A nanobody against a Burkholderiaceae endoribonuclease L-PSP

The surface that this nanobody covered on endoribonuclease L-PSP from Burkholderiaceae included a helix face bearing both charged and hydrophobic side chains, an acidic loop, a stretch near the N-terminus and a loop near the C-terminus. All structures and binding outcomes described here were computed, not measured.

Target sequence: MIKRINPNARASQAVRYGDNFVTGGVVAEDMSEDIVGQTKQVLKVVDDLLADADLTKNNLTRIQIWLSDIANFEGMNSVYDKWVDGSEKPVRATVESKLAHPGYLIEIQAFAYTG

Starting binder sequence: QVQLQESGGGLVQAGGSLTLSCAVSGLTFSRFIFGWFRQAPGKEREFVAAISRFKGRTYYTDSVKGRFTISRDNAKNTVFLQMNSLKPEDTAVYYCAAAFSLPAPLVRLPEEYNYWGQGTQVTVSS

Modelled complex:
Amino acid sequence: MIKRINPNARASQAVRYGDNFVTGGVVAEDMSEDIVGQTKQVLKVVDDLLADADLTKNNLTRIQIWLSDIANFEGMNSVYDKWVDGSEKPVRATVESKLAHPGYLIEIQAFAYTG
Amino acid sequence: QVQLQESGGGLVQAGGSLTLSCAVSGLTFSRFIFGWFRQAPGKEREFVAAISRFKGRTYYTDSVKGRFTISRDNAKNTVFLQMNSLKPEDTAVYYCAAAFSLPAPLVRLPEEYNYWGQGTQVTVSS
């Protein structure tokens, strides 16, 4: 069974399929923020999507992070490390990649399991 | 079920004012971006204004800047569009729309919004 969360004409913001949950790629609403600000906005959206699915950070299995510039790795971690503190830790991969708009500094896709 | 219900449309003389309201239910209001779009007969639906969930940042199409103000009341689950100095070219059906999270470049694109109201008619006479 597949449940699609907040679909639009192009994509869903998240999908629940069986015991699995996956978000789309999440970028910041306000691209004028620096890496710290954009990471906070992105992780807040991840938290909200998990909460809407009755999940928490303890259900996370995998976090994929794309940075537009790898020099932002420490700035991203300064937010991420606080965000995961006190929770079970997912696997994580962080890479540099061009993103769909030059103002995006970070994009995150989150994966969770309910079982 | 998610419902967006517009109200406040009507007939007004050029130079006049109207306030549109959009009552929202079936979603967690504070987690959504809201927009107003309009459609005149024979034309495509066009962006009017949007208000973000973070810091309440607002966006406007150029033709309404300084005349229209979008706002949101999280306590009342209501989005507003204050329309001042109305012109005949503002005549259209106005639609409220909601999106869970949109970055600024996408707030103007109707295909990015998840939920839509049924619309309210605004008619501005000369």

Residues are numbered sequentially along each chain, not by an antibody scheme. Each step made one or two swaps in the best binder so far, called the baseline.

Step 1. P103Y replaced a CDR3 proline that rested against target V27 and Y104. The swap was predicted to weaken binding and was dropped. The tyrosine traded target V27 for M31 and H101, and binder A104 lost its backbone hydrogen bond to target E29, suggesting that the proline helped shape the loop.

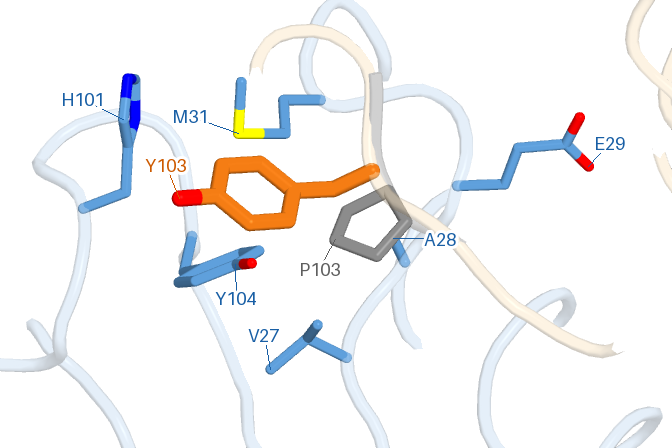
P103Y near target V27, M31, H101 and Y104, with the old side chain gray, the new one orange and target residues blue. Each close-up shows one of several predicted models, with close polar atoms joined by dashes; a bond that most other predictions lack is treated as absent in the text.

Step 2. R31S removed a CDR1 arginine salt-bridged to target D48 and D52, while S101Y enlarged a CDR3 serine that touched target V45 and made a backbone hydrogen bond to Q13. The pair impaired modelled binding and was discarded. The tyrosine reached target V26 and V27, but the new serine only grazed D48. Lost charge pairing may have outweighed the added packing.

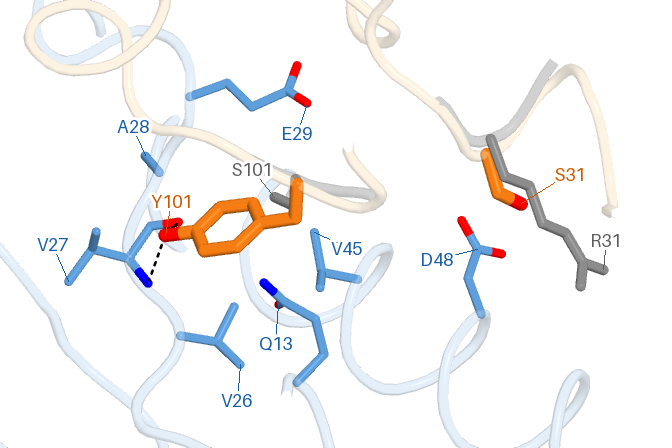
S101Y and R31S with target Q13, V26, V27, V45 and D48.

Step 3. Y115K replaced a CDR3 tyrosine hydrogen-bonded to target N6. The prediction read as probably no real difference in affinity, and the baseline stood. The lysine found no lasting partner, so that hydrogen bond seemed to contribute little.

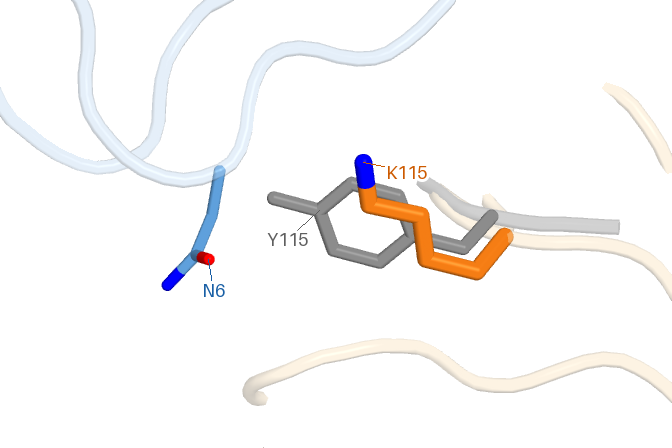
Y115K beside target N6.

Step 4. S101A trimmed the serine beside target Q13 and V45, and N114R replaced a CDR3 asparagine hydrogen-bonded to the backbone of target N6 and P7. With both in place, the binder was expected to bind worse, so neither was kept. The alanine retained only target V45 and the arginine only P7, while binder E111 lost its bond to target A9. The longer side chain may have unsettled this stretch, although the two effects were not separated.

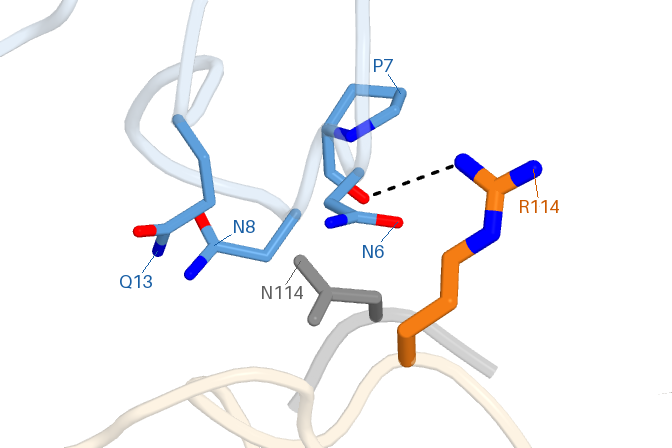
N114R with target N6, P7, N8 and Q13.

Step 5. F54K replaced a CDR2 ring lying against target E29, Q41 and K44, and N114I removed the amide bonded to target N6 and P7. The computed effect was strongly unfavorable, and the baseline stood. The binder could not be placed reliably, so no new contacts could be read. A positive charge near target K44 and the loss of the amide were both possible causes.

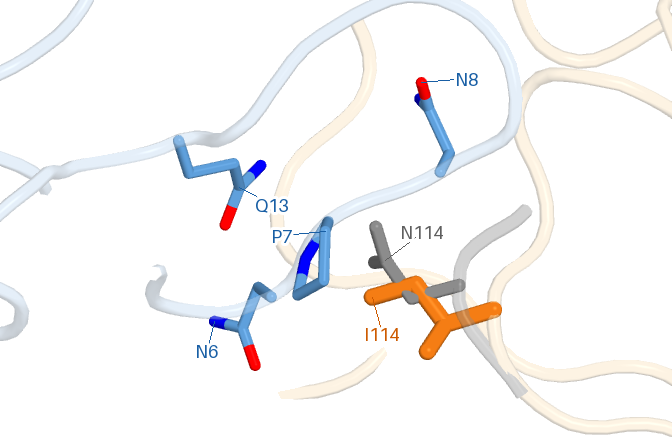
N114I with target N6, P7, N8 and Q13.

Step 6. R53Y replaced a CDR2 arginine that paired with target D48 while lying near the like-charged K44, and Y113M changed a CDR3 tyrosine that just brushed target N8. These swaps were predicted to weaken binding and were dropped. The modelled complex was again too uncertain to explain the result.

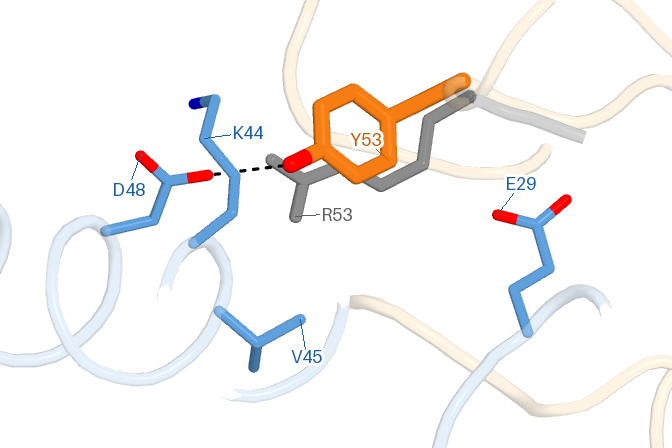
R53Y with target E29, K44, V45 and D48.

Step 7. F100I replaced a CDR3 ring nestled among target N6, Q13, D48 and L49, and S101H replaced the serine beside target Q13 and V45. The combination impaired predicted binding and was set aside. The histidine added contacts with target V27 and E29, but the isoleucine fell short of D48 and L49, plausibly loosening the hold on the helix.

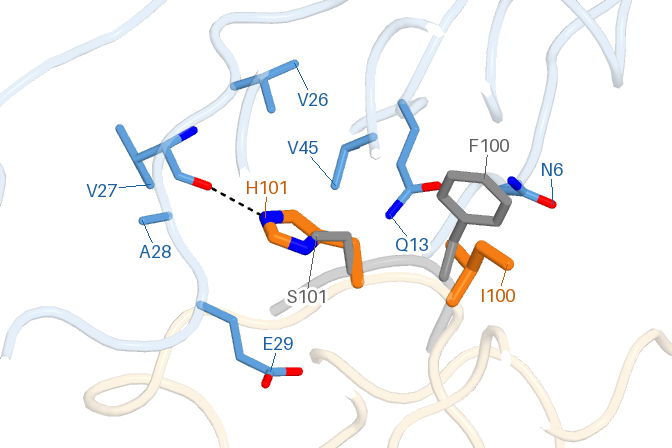
F100I and S101H with target N6, Q13, V27, E29 and V45.

Step 8. F100W enlarged the same ring between target N6, Q13, D48 and L49. The computed affinity was about the same, so phenylalanine stayed. Tryptophan kept those contacts, reached target V45 and made a backbone hydrogen bond to Q13. The site apparently accepted a larger ring without rewarding it.

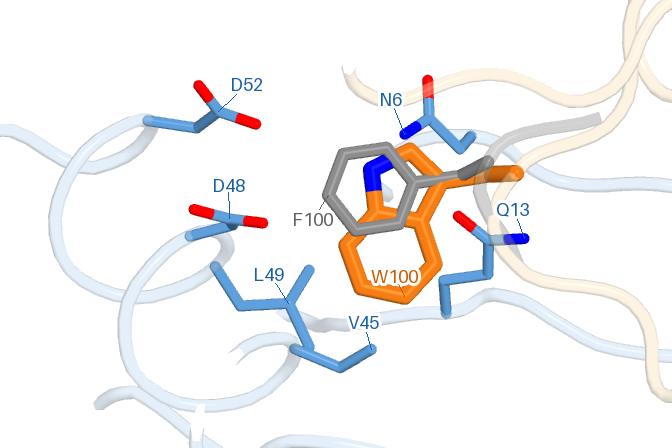
F100W with target N6, Q13, V45, D48 and L49.

Step 9. I33S replaced a CDR1 isoleucine that pressed against target E29. With serine in place, the binder was predicted to bind far better and became the baseline. The serine hydrogen-bonded to target E29, as now did binder S52 and the backbone of binder L102, although binder S101 lost touch with target V45. Burying a carboxylate against hydrocarbon is costly, and the small hydroxyl side chain probably let it settle among hydrogen-bond donors.

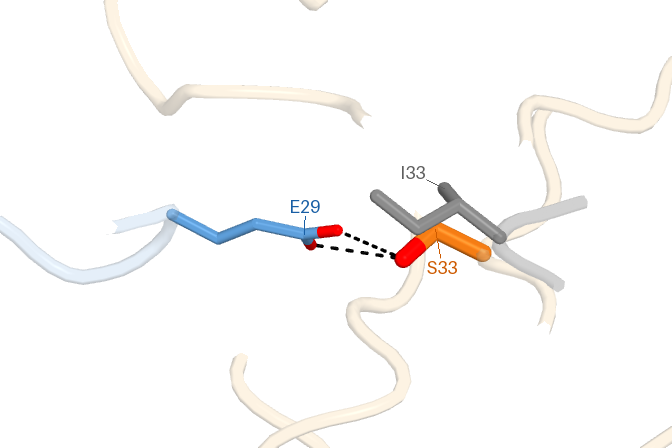
I33S beside target E29.

Step 10. F100Y added a hydroxyl to the ring now touching target N6, Q13, V45, D48 and L49, and E112Q neutralized a CDR3 glutamate whose backbone bonded to target N8. The predicted effect was favorable, and both swaps joined the baseline. The tyrosine hydrogen-bonded to target D52 and the backbone of D48, while the glutamine kept the N8 bond. The new bonds, the reduced negative charge against an acidic site, or both could have helped.

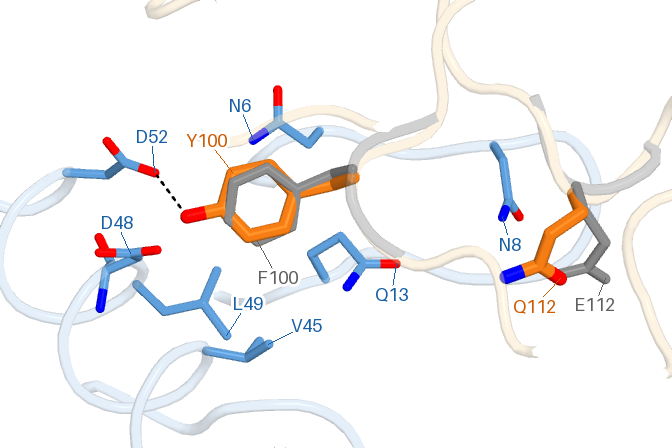
F100Y and E112Q with target N6, N8, D48, L49 and D52.

Step 11. R53G removed the arginine paired with target D48, and Y115F removed the hydroxyl from the tyrosine bonded to target N6. The swaps greatly weakened modelled binding and were dropped. Both interactions disappeared, binder F54 slid from target K44 and V45 toward D30, and binder S52 released target E29. Glycine may have let CDR2 rearrange, and its new backbone bonds to E29 apparently did not compensate.

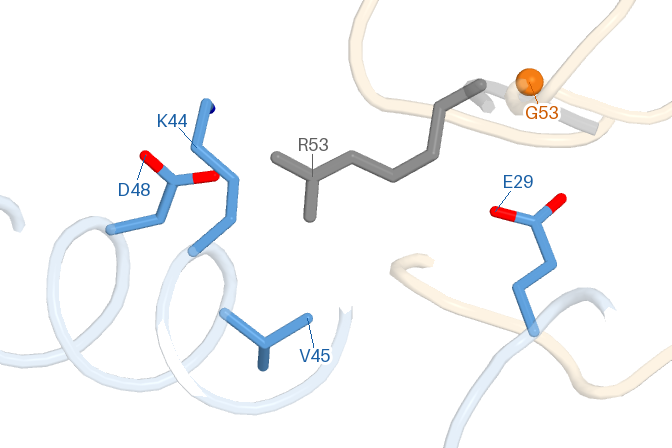
R53G with target E29, K44, V45 and D48.

Step 12. R53G again removed the partner of target D48, now alongside R57V, which replaced a CDR2 arginine bound to target D30 and S32. This pair severely impaired predicted binding and was discarded. The valine made no stable contact, and binder S52 and F54 lost the same contacts as in the previous step. The repetition implicated R53G, though it was never tried alone.

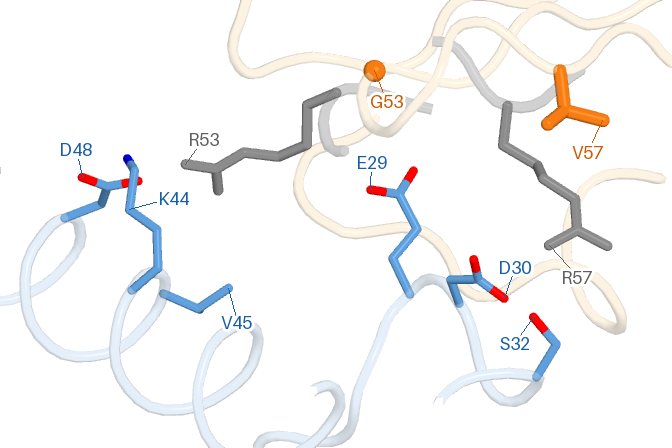
R53G and R57V with target E29, D30, S32, K44 and D48.

Step 13. Y100G removed the ring that spanned target N6, Q13 and the helix, and A104V enlarged a CDR3 alanine whose backbone paired with that of target E29. The prediction read as a loss in affinity, and the baseline stood. The valine kept its backbone bond, but the glycine offered only a backbone bond to target Q13. The missing tyrosine side chain was the likelier cause.

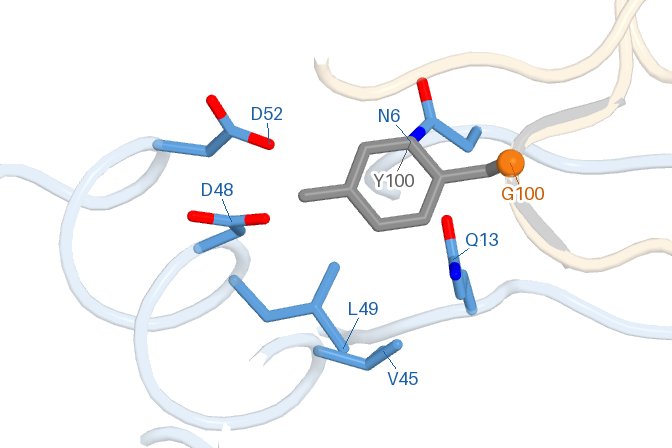
Y100G with target N6, Q13, D48, L49 and D52.

Step 14. S33T added a methyl group to the serine bonded to target E29, and P103K replaced the proline against target V27 and Y104. With these in place, the binder was expected to bind far worse, and neither was kept. Both new residues retained those partners, yet binder S52 lost target E29 and binder E111 lost target A9. Crowding around E29 or a looser CDR3 could have been responsible.

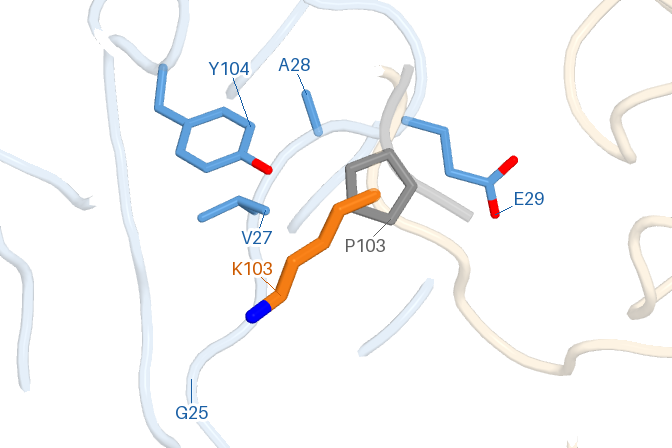
P103K with target V27, A28, E29 and Y104.

Step 15. R31H replaced the arginine salt-bridged to target D48 and D52, and R57K replaced the one bound to target D30 and S32. The computed effect was favorable, and both swaps entered the baseline. The histidine hydrogen-bonded to both helix aspartates, while the lysine lay against target D30 and kept that salt bridge, giving up S32. Each thus preserved its acidic partners, perhaps with a better fit, but neither could be credited alone.

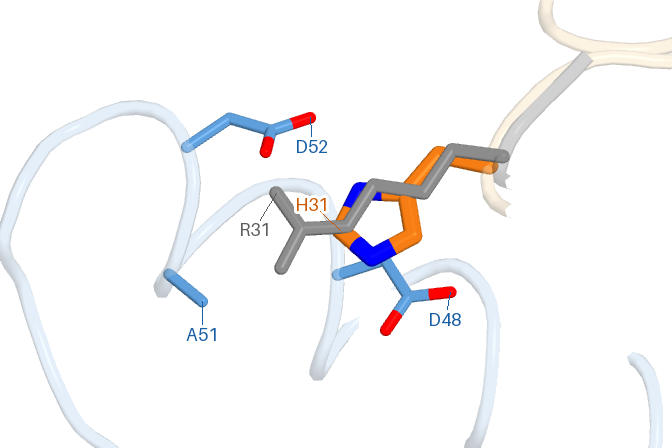
R31H with target D48, A51 and D52.

Step 16. R53P replaced the arginine paired with target D48, and P105F replaced a CDR3 proline seated on target M31, H101 and Y104. The swaps were predicted to weaken binding sharply and were dropped. The salt bridge vanished, the phenylalanine missed target M31, and binder S33 and L102 lost their bonds to target E29. Adding one proline and removing another may have distorted both loops.

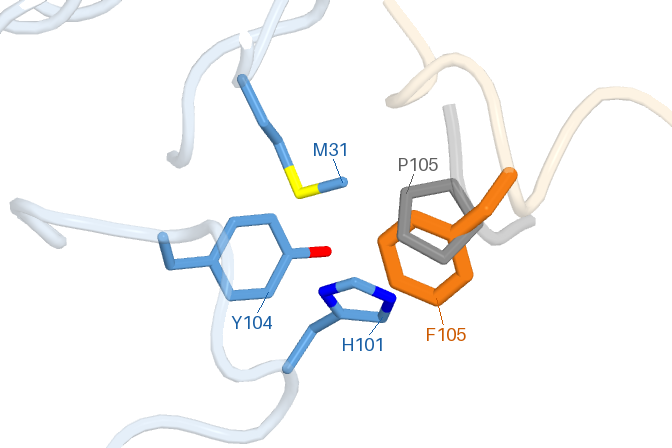
P105F with target M31, H101 and Y104.

The best design was the baseline from step 15, carrying R31H, I33S, R57K, F100Y and E112Q. It was predicted to bind far better than the starting nanobody, with a confidently modelled interface.

Final binder sequence: QVQLQESGGGLVQAGGSLTLSCAVSGLTFSHFSFGWFRQAPGKEREFVAAISRFKGKTYYTDSVKGRFTISRDNAKNTVFLQMNSLKPEDTAVYYCAAAYSLPAPLVRLPEQYNYWGQGTQVTVSS

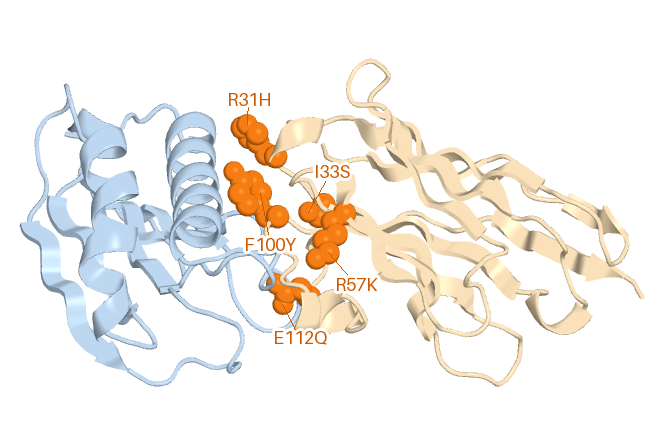
The final complex, with the target pale blue, the binder pale orange and side chains that differ from the start as orange spheres.

Above all, the predictions favored hydrogen-bond donors around target E29: serines at binder positions 33 and 52, supported by the CDR3 backbone. Against the target helix, they favored an aromatic ring at binder position 100, with tyrosine in the best design, and a side chain at 31 able to bond to target D48 and D52, together with binder R53 and F54. Binder lysines 55 and 57 matched target E33 and D30, binder prolines 103 and 105 covered the patch around target Y104, and binder N114 held the backbone of target N6 and P7. Binder position 115 appeared more tolerant.

The predictions disfavored hydrophobic isoleucine at binder position 33 and the replacement of binder P103. On the weaker evidence of paired swaps, they also argued against losing the ring at 100, giving up the acidic partners of 31 or 57, or replacing binder R53, F54, S101, P105 or N114.